# Trying mutations in a minibinder against 3-isopropylmalate dehydratase

The target is the small subunit of 3-isopropylmalate dehydratase, an enzyme of leucine biosynthesis, from a bacterium of the Terrabacteria group. The site is a largely hydrophobic surface of helices and loops, with positive charge along one edge. No assay stands behind this account: all structures and effects on binding are computed.

Target sequence: MVGGTCIKFGDSINTDVIIPARYLVSIDPQELAEHAFEPLGEEVQNRLRQSKVVVAGVNFGCGSAREQAASCLVGAGIQVVIAKSFARVFFRNSINTGLLAVECPDAVEHIGDGDSVFVDATEGTVTVGSDTFHFEPYPESLRKILDAGGLIPYVTQHVVAGRR

Starting binder, 72 residues: DDDDDDDDDDDDEESLKEIEKFARSVTRGDENHEKNAEIAKEIFKILREFPGFSPHEIRQIIMTAFRILAAQ

Folding the sequences together gives this model.
Amino acid sequence: MVGGTCIKFGDSINTDVIIPARYLVSIDPQELAEHAFEPLGEEVQNRLRQSKVVVAGVNFGCGSAREQAASCLVGAGIQVVIAKSFARVFFRNSINTGLLAVECPDAVEHIGDGDSVFVDATEGTVTVGSDTFHFEPYPESLRKILDAGGLIPYVTQHVVAGRR
Amino acid sequence: DDDDDDDDDDDDEESLKEIEKFARSVTRGDENHEKNAEIAKEIFKILREFPGFSPHEIRQIIMTAFRILAAQ
Repeated sequence: MVGGTCIKFGDSINTDVIIPARYLVSIDPQELAEHAFEPLGEEVQNRLRQSKVVVAGVNFGCGSAREQAASCLVGAGIQVVIAKSFARVFFRNSINTGLLAVECPDAVEHIGDGDSVFVDATEGTVTVGSDTFHFEPYPESLRKILDAGGLIPYVTQHVVAGRR
Repeated sequence: DDDDDDDDDDDDEESLKEIEKFARSVTRGDENHEKNAEIAKEIFKILREFPGFSPHEIRQIIMTAFRILAAQ
């Protein structure tokens, strides 16, 4: 179970808004996190650093393909993104970077900016106060990849150490 | 002829071959060479169980991960 205070955005949040192209020279999540959502101003960046959950509308992560859009959120301490839908490349990059990405339109409609939001990826639930919303649970094998911190740590952990 | 029969299974097998070939090319020695191919095959099967991923997308996920691994 992951979660905490959320910061809520609208529809079609572009990767240029999530992480401006001028910072893509870096691959360090901690360094990238300093500039996450920089185009929306310092107040938004401060709130992001206080948040564990990003909530958004449709097509989160649209625009140019960039892994750093997912990894900068990991570096900022974001544990889960809950959206009505994701751009395909962003969702793909979330698997590689270990960022939990949940499609749950009903939860998004219910969640207010600043709410405390919790996600149980095993049960497929989003909890907001006393209200519970459901999404398709991740297969156990995929959850293990995400729990390891993404595909690279998973491969290192489970193949090299688990030879049998 | 007959390209429209059970195309999903054929796409999987071809995608697996491409993924294994790529993973073998990203190697640091004989052990890593074969381990990379086995890892890529297992990851493909895992991701193929998840709805919404096409074989092409799974290939991109796996190739990106191995490219990052090789750069370390």

The binder's second helix starts out against the target's Ser141, Leu151, Val155 and Val159. The following loop covers target Phe91 and its neighbours, and the third helix runs from target Arg88 and Arg92 to Leu151 and Ile152. Each trial mutates the parent, meaning the best design so far.

## The helical face and the connecting loop

Trial 1 makes I39W/I43W/A65L, and the bottom line is poorer predicted binding. In the parent, binder Ile39 rests on target Val155 and Val159, Ile43 on Leu151, and Ala65 on Leu151 and Ile152. The variant cannot be placed reliably on the target. Enlarging all three side chains may overfill the interface, though no single one can be blamed.

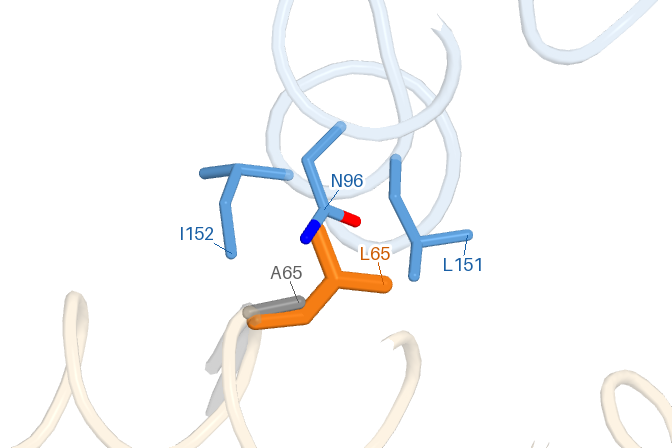
A65L near target Asn96, Leu151 and Ile152, with the variant laid onto the parent's pose, the old side chain gray, the new one orange and the target's residues blue. The close-ups each come from a single predicted structure, whose polar contacts are dashed; only those that persist from model to model count as bonds in the text.

Trial 2 introduces F50W, a neutral change for predicted binding. The loop's Phe50 lies against target Phe91, Tyr138, Pro139 and Leu142, and tryptophan meets the same residues. This patch seems to accept a larger ring without rewarding it, so the parent stays.

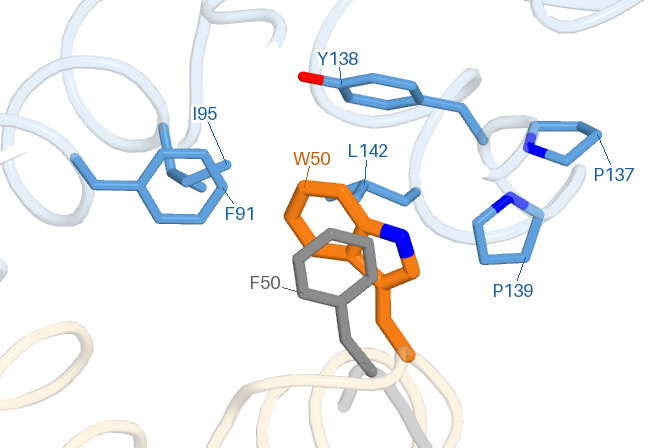
F50W among target Phe91, Tyr138, Pro139 and Leu142.

With G52P in place in trial 3, the binder is predicted to bind far more tightly. Gly52 only grazes target Arg88, whereas Pro52 forms a backbone hydrogen bond to it and nestles against Phe91 and Glu136. Elsewhere, binder Ile39 reaches target His158, Leu47 reaches Leu142, and Phe53 reaches Arg92. Proline restricts a backbone that glycine leaves flexible, so it plausibly holds the loop in a shape that fits. This variant becomes the parent.

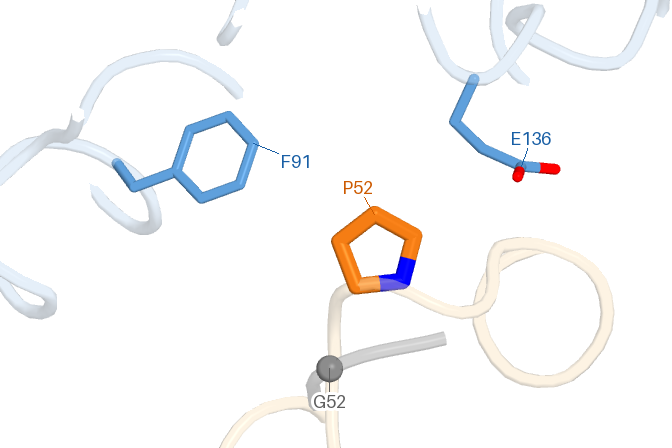
G52P beside target Phe91 and Glu136.

Trial 4 examines K35L/S54T/Q60E, and the result is a large predicted loss relative to the parent. In the second helix, Leu35 trades lysine's faint contact with target Val159 for packing on Arg163. The loop's Thr54 brushes Arg88, while Glu60 in the third helix loses glutamine's contact with Arg92. Binder Ile43 and Ile46 gain contacts, but Ile39, Leu47 and Pro51 let go of target His158, Leu142 and Glu136, respectively. The binder appears to shift, and the mutation responsible is unclear.

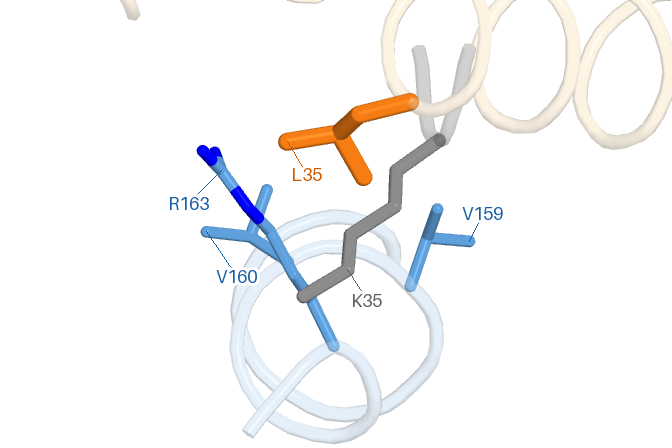
K35L near target Val159, Val160 and Arg163.

## The third helix and its neighbours

For F53L/E57D/I68T in trial 5, the bottom line is improved predicted binding. Leu53 keeps target Phe91 but gives up phenylalanine's contacts with Arg92 and Ile95. Asp57, like the longer glutamate, forms salt bridges with Arg88 and Arg92, and Thr68 replaces isoleucine against Ile152. Binder Leu47 loses target Leu142. These contacts do not explain the gain or single out its source, and all three mutations pass into the new parent.

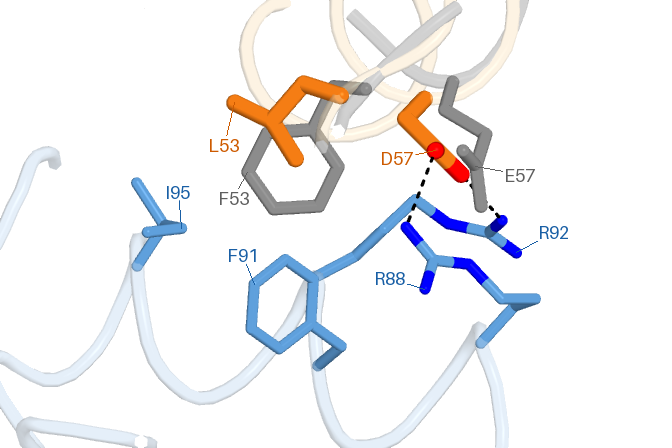
F53L and E57D facing target Arg88, Phe91, Arg92 and Ile95.

Introduced in trial 6, L53Y/I61V/F66Y is a setback for predicted binding. Tyr53 adds a hydrogen bond to the backbone of target Phe91 and reaches Ile95, but binder Phe50 loses Phe91. Val61 retains isoleucine's packing on Arg92 and Ile95 and adds Leu151, yet lacks the backbone hydrogen bond to Asn96. Tyr66 sits on Val155 as phenylalanine does. The new contacts may not repay the lost ones, and the parent is kept.

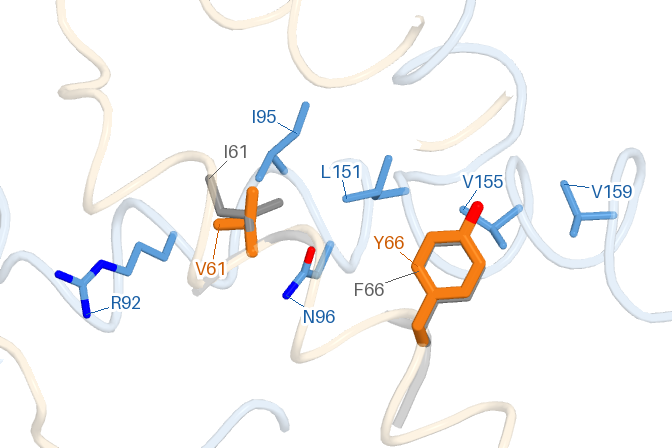
I61V and F66Y with target Arg92, Ile95, Asn96, Leu151 and Val155.

Once I61S/I62V/A65Y is made in trial 7, the binder is expected to bind far more loosely. Small, polar Ser61 only skims target Arg92, Asn96 and Leu151, and Val62 loses a light touch on Leu151. Tyr65 extends beyond Leu151 and Ile152 to Val155, while contacts along the binder's second helix rearrange and Pro51 leaves target Glu136. Removing bulk at one spot and adding it a turn away may tilt the binder.

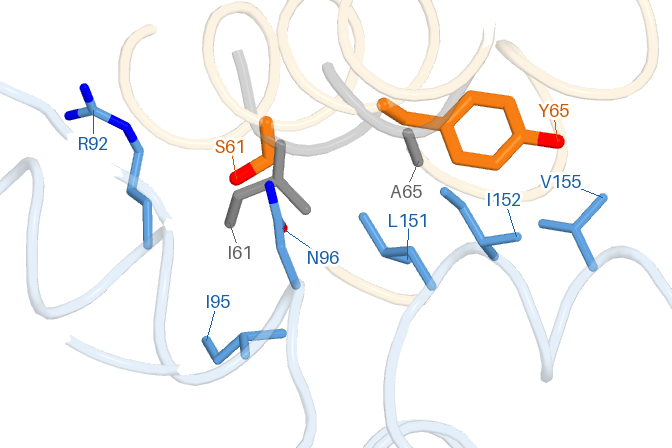
A65Y and I61S near target Arg92, Ile95, Asn96, Leu151, Ile152 and Val155.

Trial 8 examines Q60E alone and finds predicted parity with the parent, which stays. Glutamate lies against target Arg92 just as glutamine does, without forming a salt bridge, so a nearby opposite charge is no guarantee of a gain. The result also hints that Q60E alone did not cause the loss in trial 4, although that parent was different.

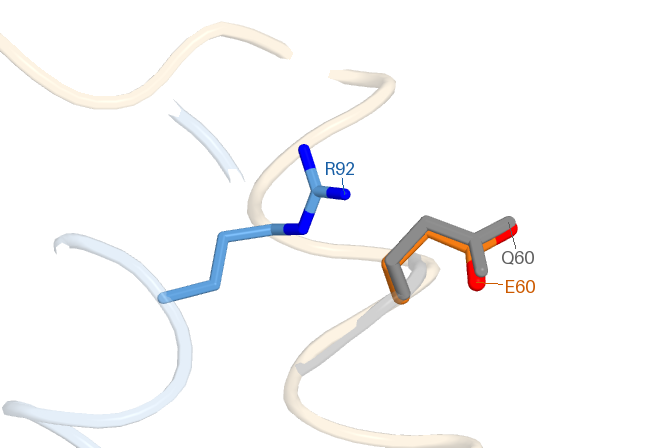
Q60E beside target Arg92.

For trial 9, I46V/D57T/A65P, the bottom line is much poorer predicted binding, and no dependable binding arrangement emerges. Valine shortens binder Ile46, which covers target Ser141, Leu142 and Ile145. Threonine removes the charge that Asp57 offers Arg88 and Arg92. Proline at 65, opposite Leu151 and Ile152, lacks the backbone amide hydrogen that a helix relies on. Any of these could contribute.

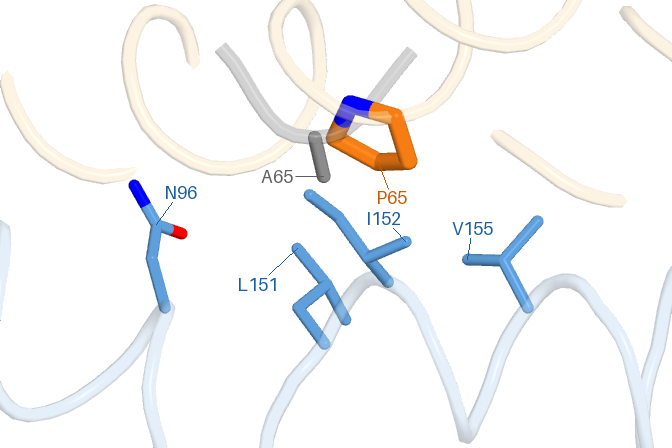
A65P near target Asn96, Leu151, Ile152 and Val155.

## Between the rim and the centre

Introduced in trial 10, N32Q is neutral for predicted binding and is not carried forward. Early in the second helix, Asn32 rests against target Arg163, while the longer glutamine merely brushes Val159. The Arg163 contact, out at the rim, seems to matter little.

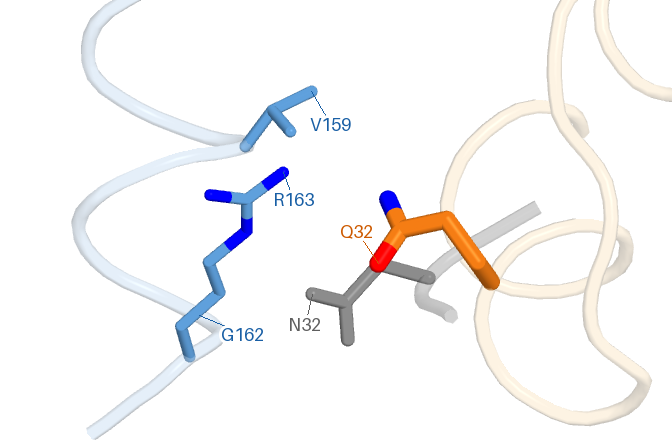
N32Q near target Val159, Gly162 and Arg163.

With I61E in trial 11, the binder is predicted to bind far more loosely. Ile61 packs against target Arg92 and Ile95 and makes a backbone hydrogen bond to Asn96, but the glutamate variant finds no reliable fit. Here a single mutation is responsible. Burying a carboxylate against Ile95 probably costs more than Arg92 can repay. The losses with valine and serine, though mixed with other mutations, also fit a need for a full-sized hydrophobic side chain.

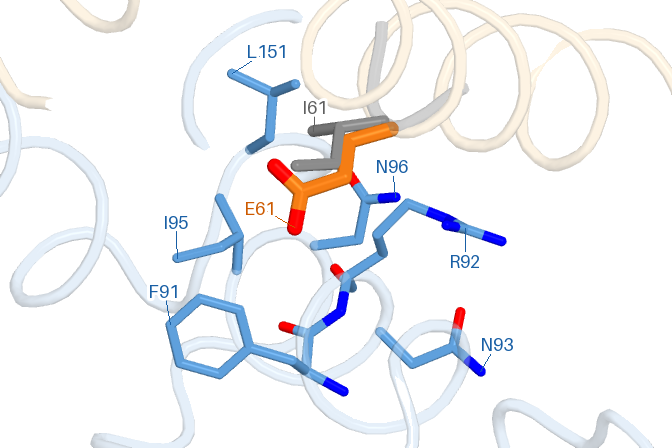
I61E near target Phe91, Arg92, Ile95, Asn96 and Leu151, with the variant laid onto the parent's pose.

Trial 12 examines P52I/D57S/F66T, and the result is a large predicted loss, with no trustworthy placement on the target. The variant gives up the loop proline against target Phe91 and Glu136, the acid paired with Arg88 and Arg92, and the aromatic ring on Val155. Loop rigidity, charge pairing and hydrophobic cover all change together, so their costs cannot be separated.

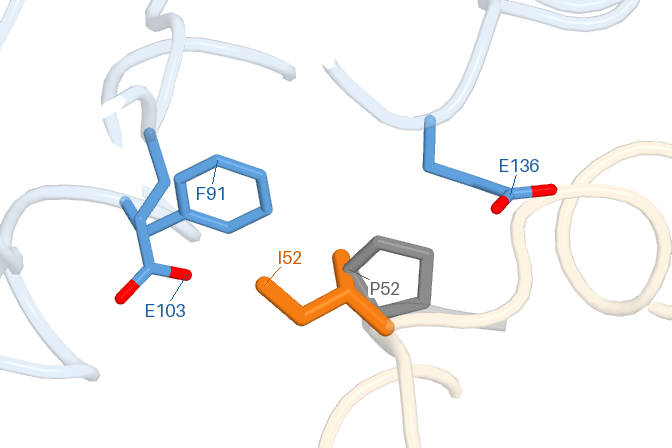
P52I near target Phe91, Glu103 and Glu136.

The bottom line on trial 13, L53I/A65N/F66L, is much poorer predicted binding, and how this variant would sit is uncertain. Isoleucine moves the branch point of the side chain facing target Phe91, and leucine replaces the ring on Val155. Asparagine brings a polar amide toward Leu151 and Ile152, which are poor partners for it. Each replacement of Ala65 has accompanied a loss, suggesting a snug space, but none has been tried alone.

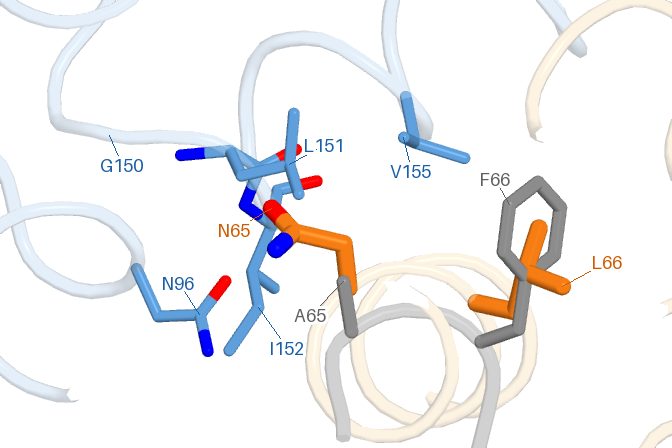
A65N and F66L near target Asn96, Leu151, Ile152 and Val155, with the variant laid onto the parent's pose.

Introduced in trial 14, D1N/E31K/Q60E is a neutral change for predicted binding. The binder's first residue has no lasting target contact in either form. Lys31 drops glutamate's glancing contact with target Arg163, and Glu60 again lies on Arg92. These peripheral positions appear to tolerate changes of charge, and the parent stays.

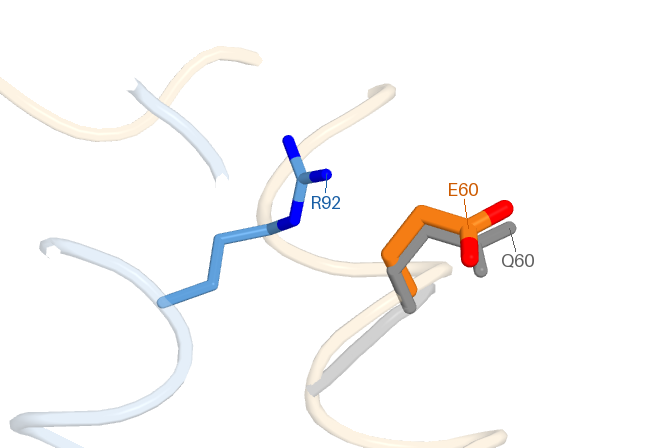
Q60E next to target Arg92.

## Along the second and third helices

Once H33R is made in trial 15, the binder is predicted to bind more tightly. Neither histidine nor arginine at this second-helix position keeps contact with the target. Instead, binder Val26 gains a backbone-to-backbone hydrogen bond with target Gly162, Thr27 settles on Ala161, and Leu69 meets Val155. The effect looks indirect, perhaps because arginine, which suits helices, steadies this part of the binder. The variant becomes the parent.

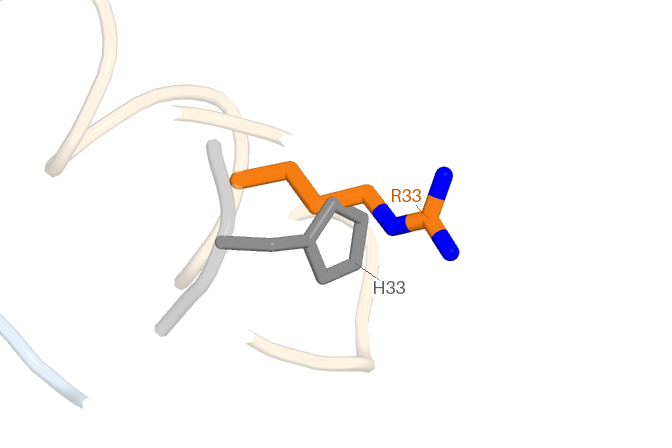
H33R, with no target residue close enough to be drawn.

Trial 16 examines I46F, and the result is a predicted loss relative to the parent. Ile46 spans target Ser141, Leu142 and Ile145, but phenylalanine keeps only Ser141. Binder Glu49 gains a hydrogen bond to Ser141, while Val26, Thr27 and Asn32 lose their hold on the target's loop from Val160 to Gly162. The flat ring probably fits this patch less well and nudges the binder out of position.

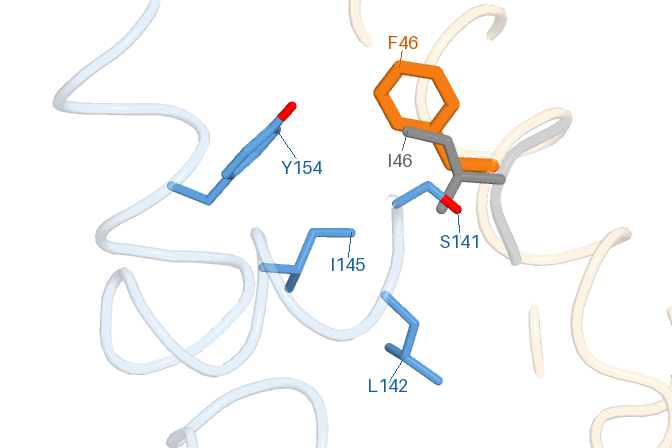
I46F near target Ser141, Leu142, Ile145 and Tyr154.

For K35H/E49D/D57E in trial 17, the bottom line is poorer predicted binding. His35 hydrogen-bonds to the backbone of target His158, which lysine only grazes, and touches Gly162. Asp49 still skims Pro139 but no longer Ser141. Glu57 keeps the salt bridge to Arg88 and loses the one to Arg92, while binder Phe50 leaves target Glu136 and Leu69 leaves Val155. Aspartate may suit this parent better, though glutamate did pair with both arginines in an earlier one. The parent is kept.

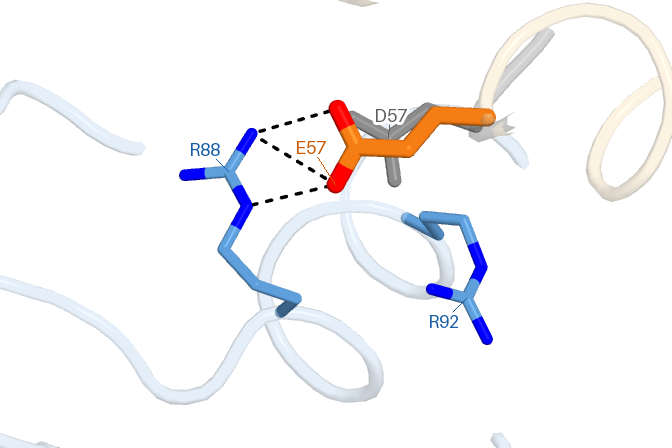
D57E facing target Arg88 and Arg92.

Introduced in trial 18, T68A is neutral for predicted binding and is not adopted. Alanine scarcely reaches target Ile152, on which threonine rests. Binder Leu53 gains target Ile95, but Val26 and Asn36 lose hydrogen bonds to the target's backbone and Leu69 leaves Val155. The contacts do not explain the tie, though position 68 seems undemanding.

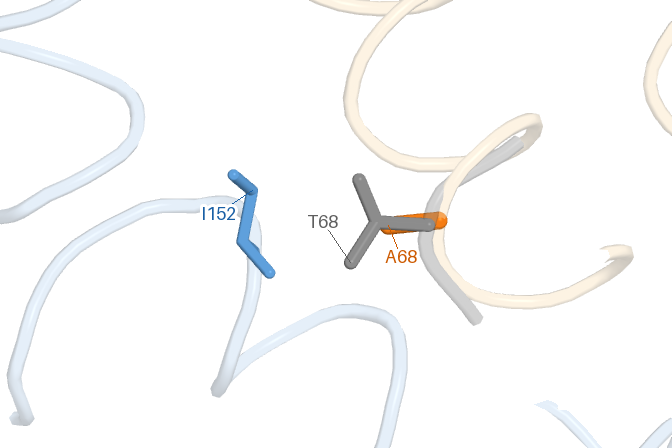
T68A beside target Ile152.

## The whole interface

The best design comes from trial 15 and carries H33R/G52P/F53L/E57D/I68T. It is predicted to bind far better than the starting binder, and its interface is modelled with confidence.

Final sequence: DDDDDDDDDDDDEESLKEIEKFARSVTRGDENREKNAEIAKEIFKILREFPPLSPHDIRQIIMTAFRTLAAQ

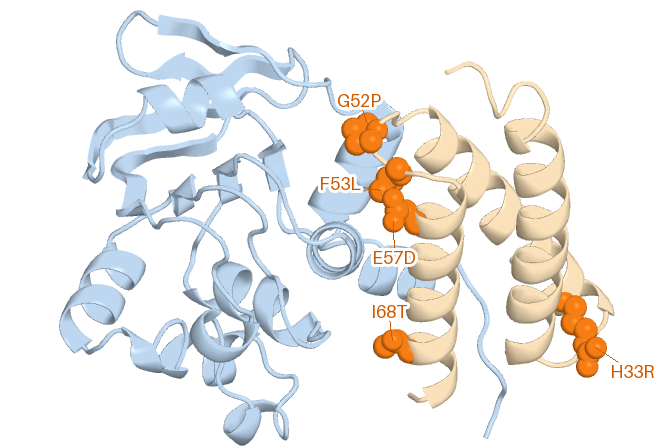
The final complex, with the target pale blue, the binder pale orange and the side chains that differ from the start shown as orange spheres.

The predictions favor a binder loop that covers target Phe91, with an aromatic ring at 50, proline at 52 and leucine at 53. In the helices they favor isoleucine at 61 against target Arg92 and Ile95, and isoleucine at 46 against Leu142 and Ile145. On less direct evidence, they favor an acid at 57 for target Arg88 and Arg92, a small alanine at 65 against Leu151 and Ile152, and the existing hydrophobic residues at 39, 43 and 66.

Arginine at binder position 33 is also favored, apparently for helping the nearby backbone meet the target's loop around Gly162. Positions 32, 60 and 68 tolerate the modest changes tried. The predictions argue against a negative charge at 61 and a phenylalanine at 46, and more tentatively against removing the acid at 57 or crowding the helical face with larger side chains.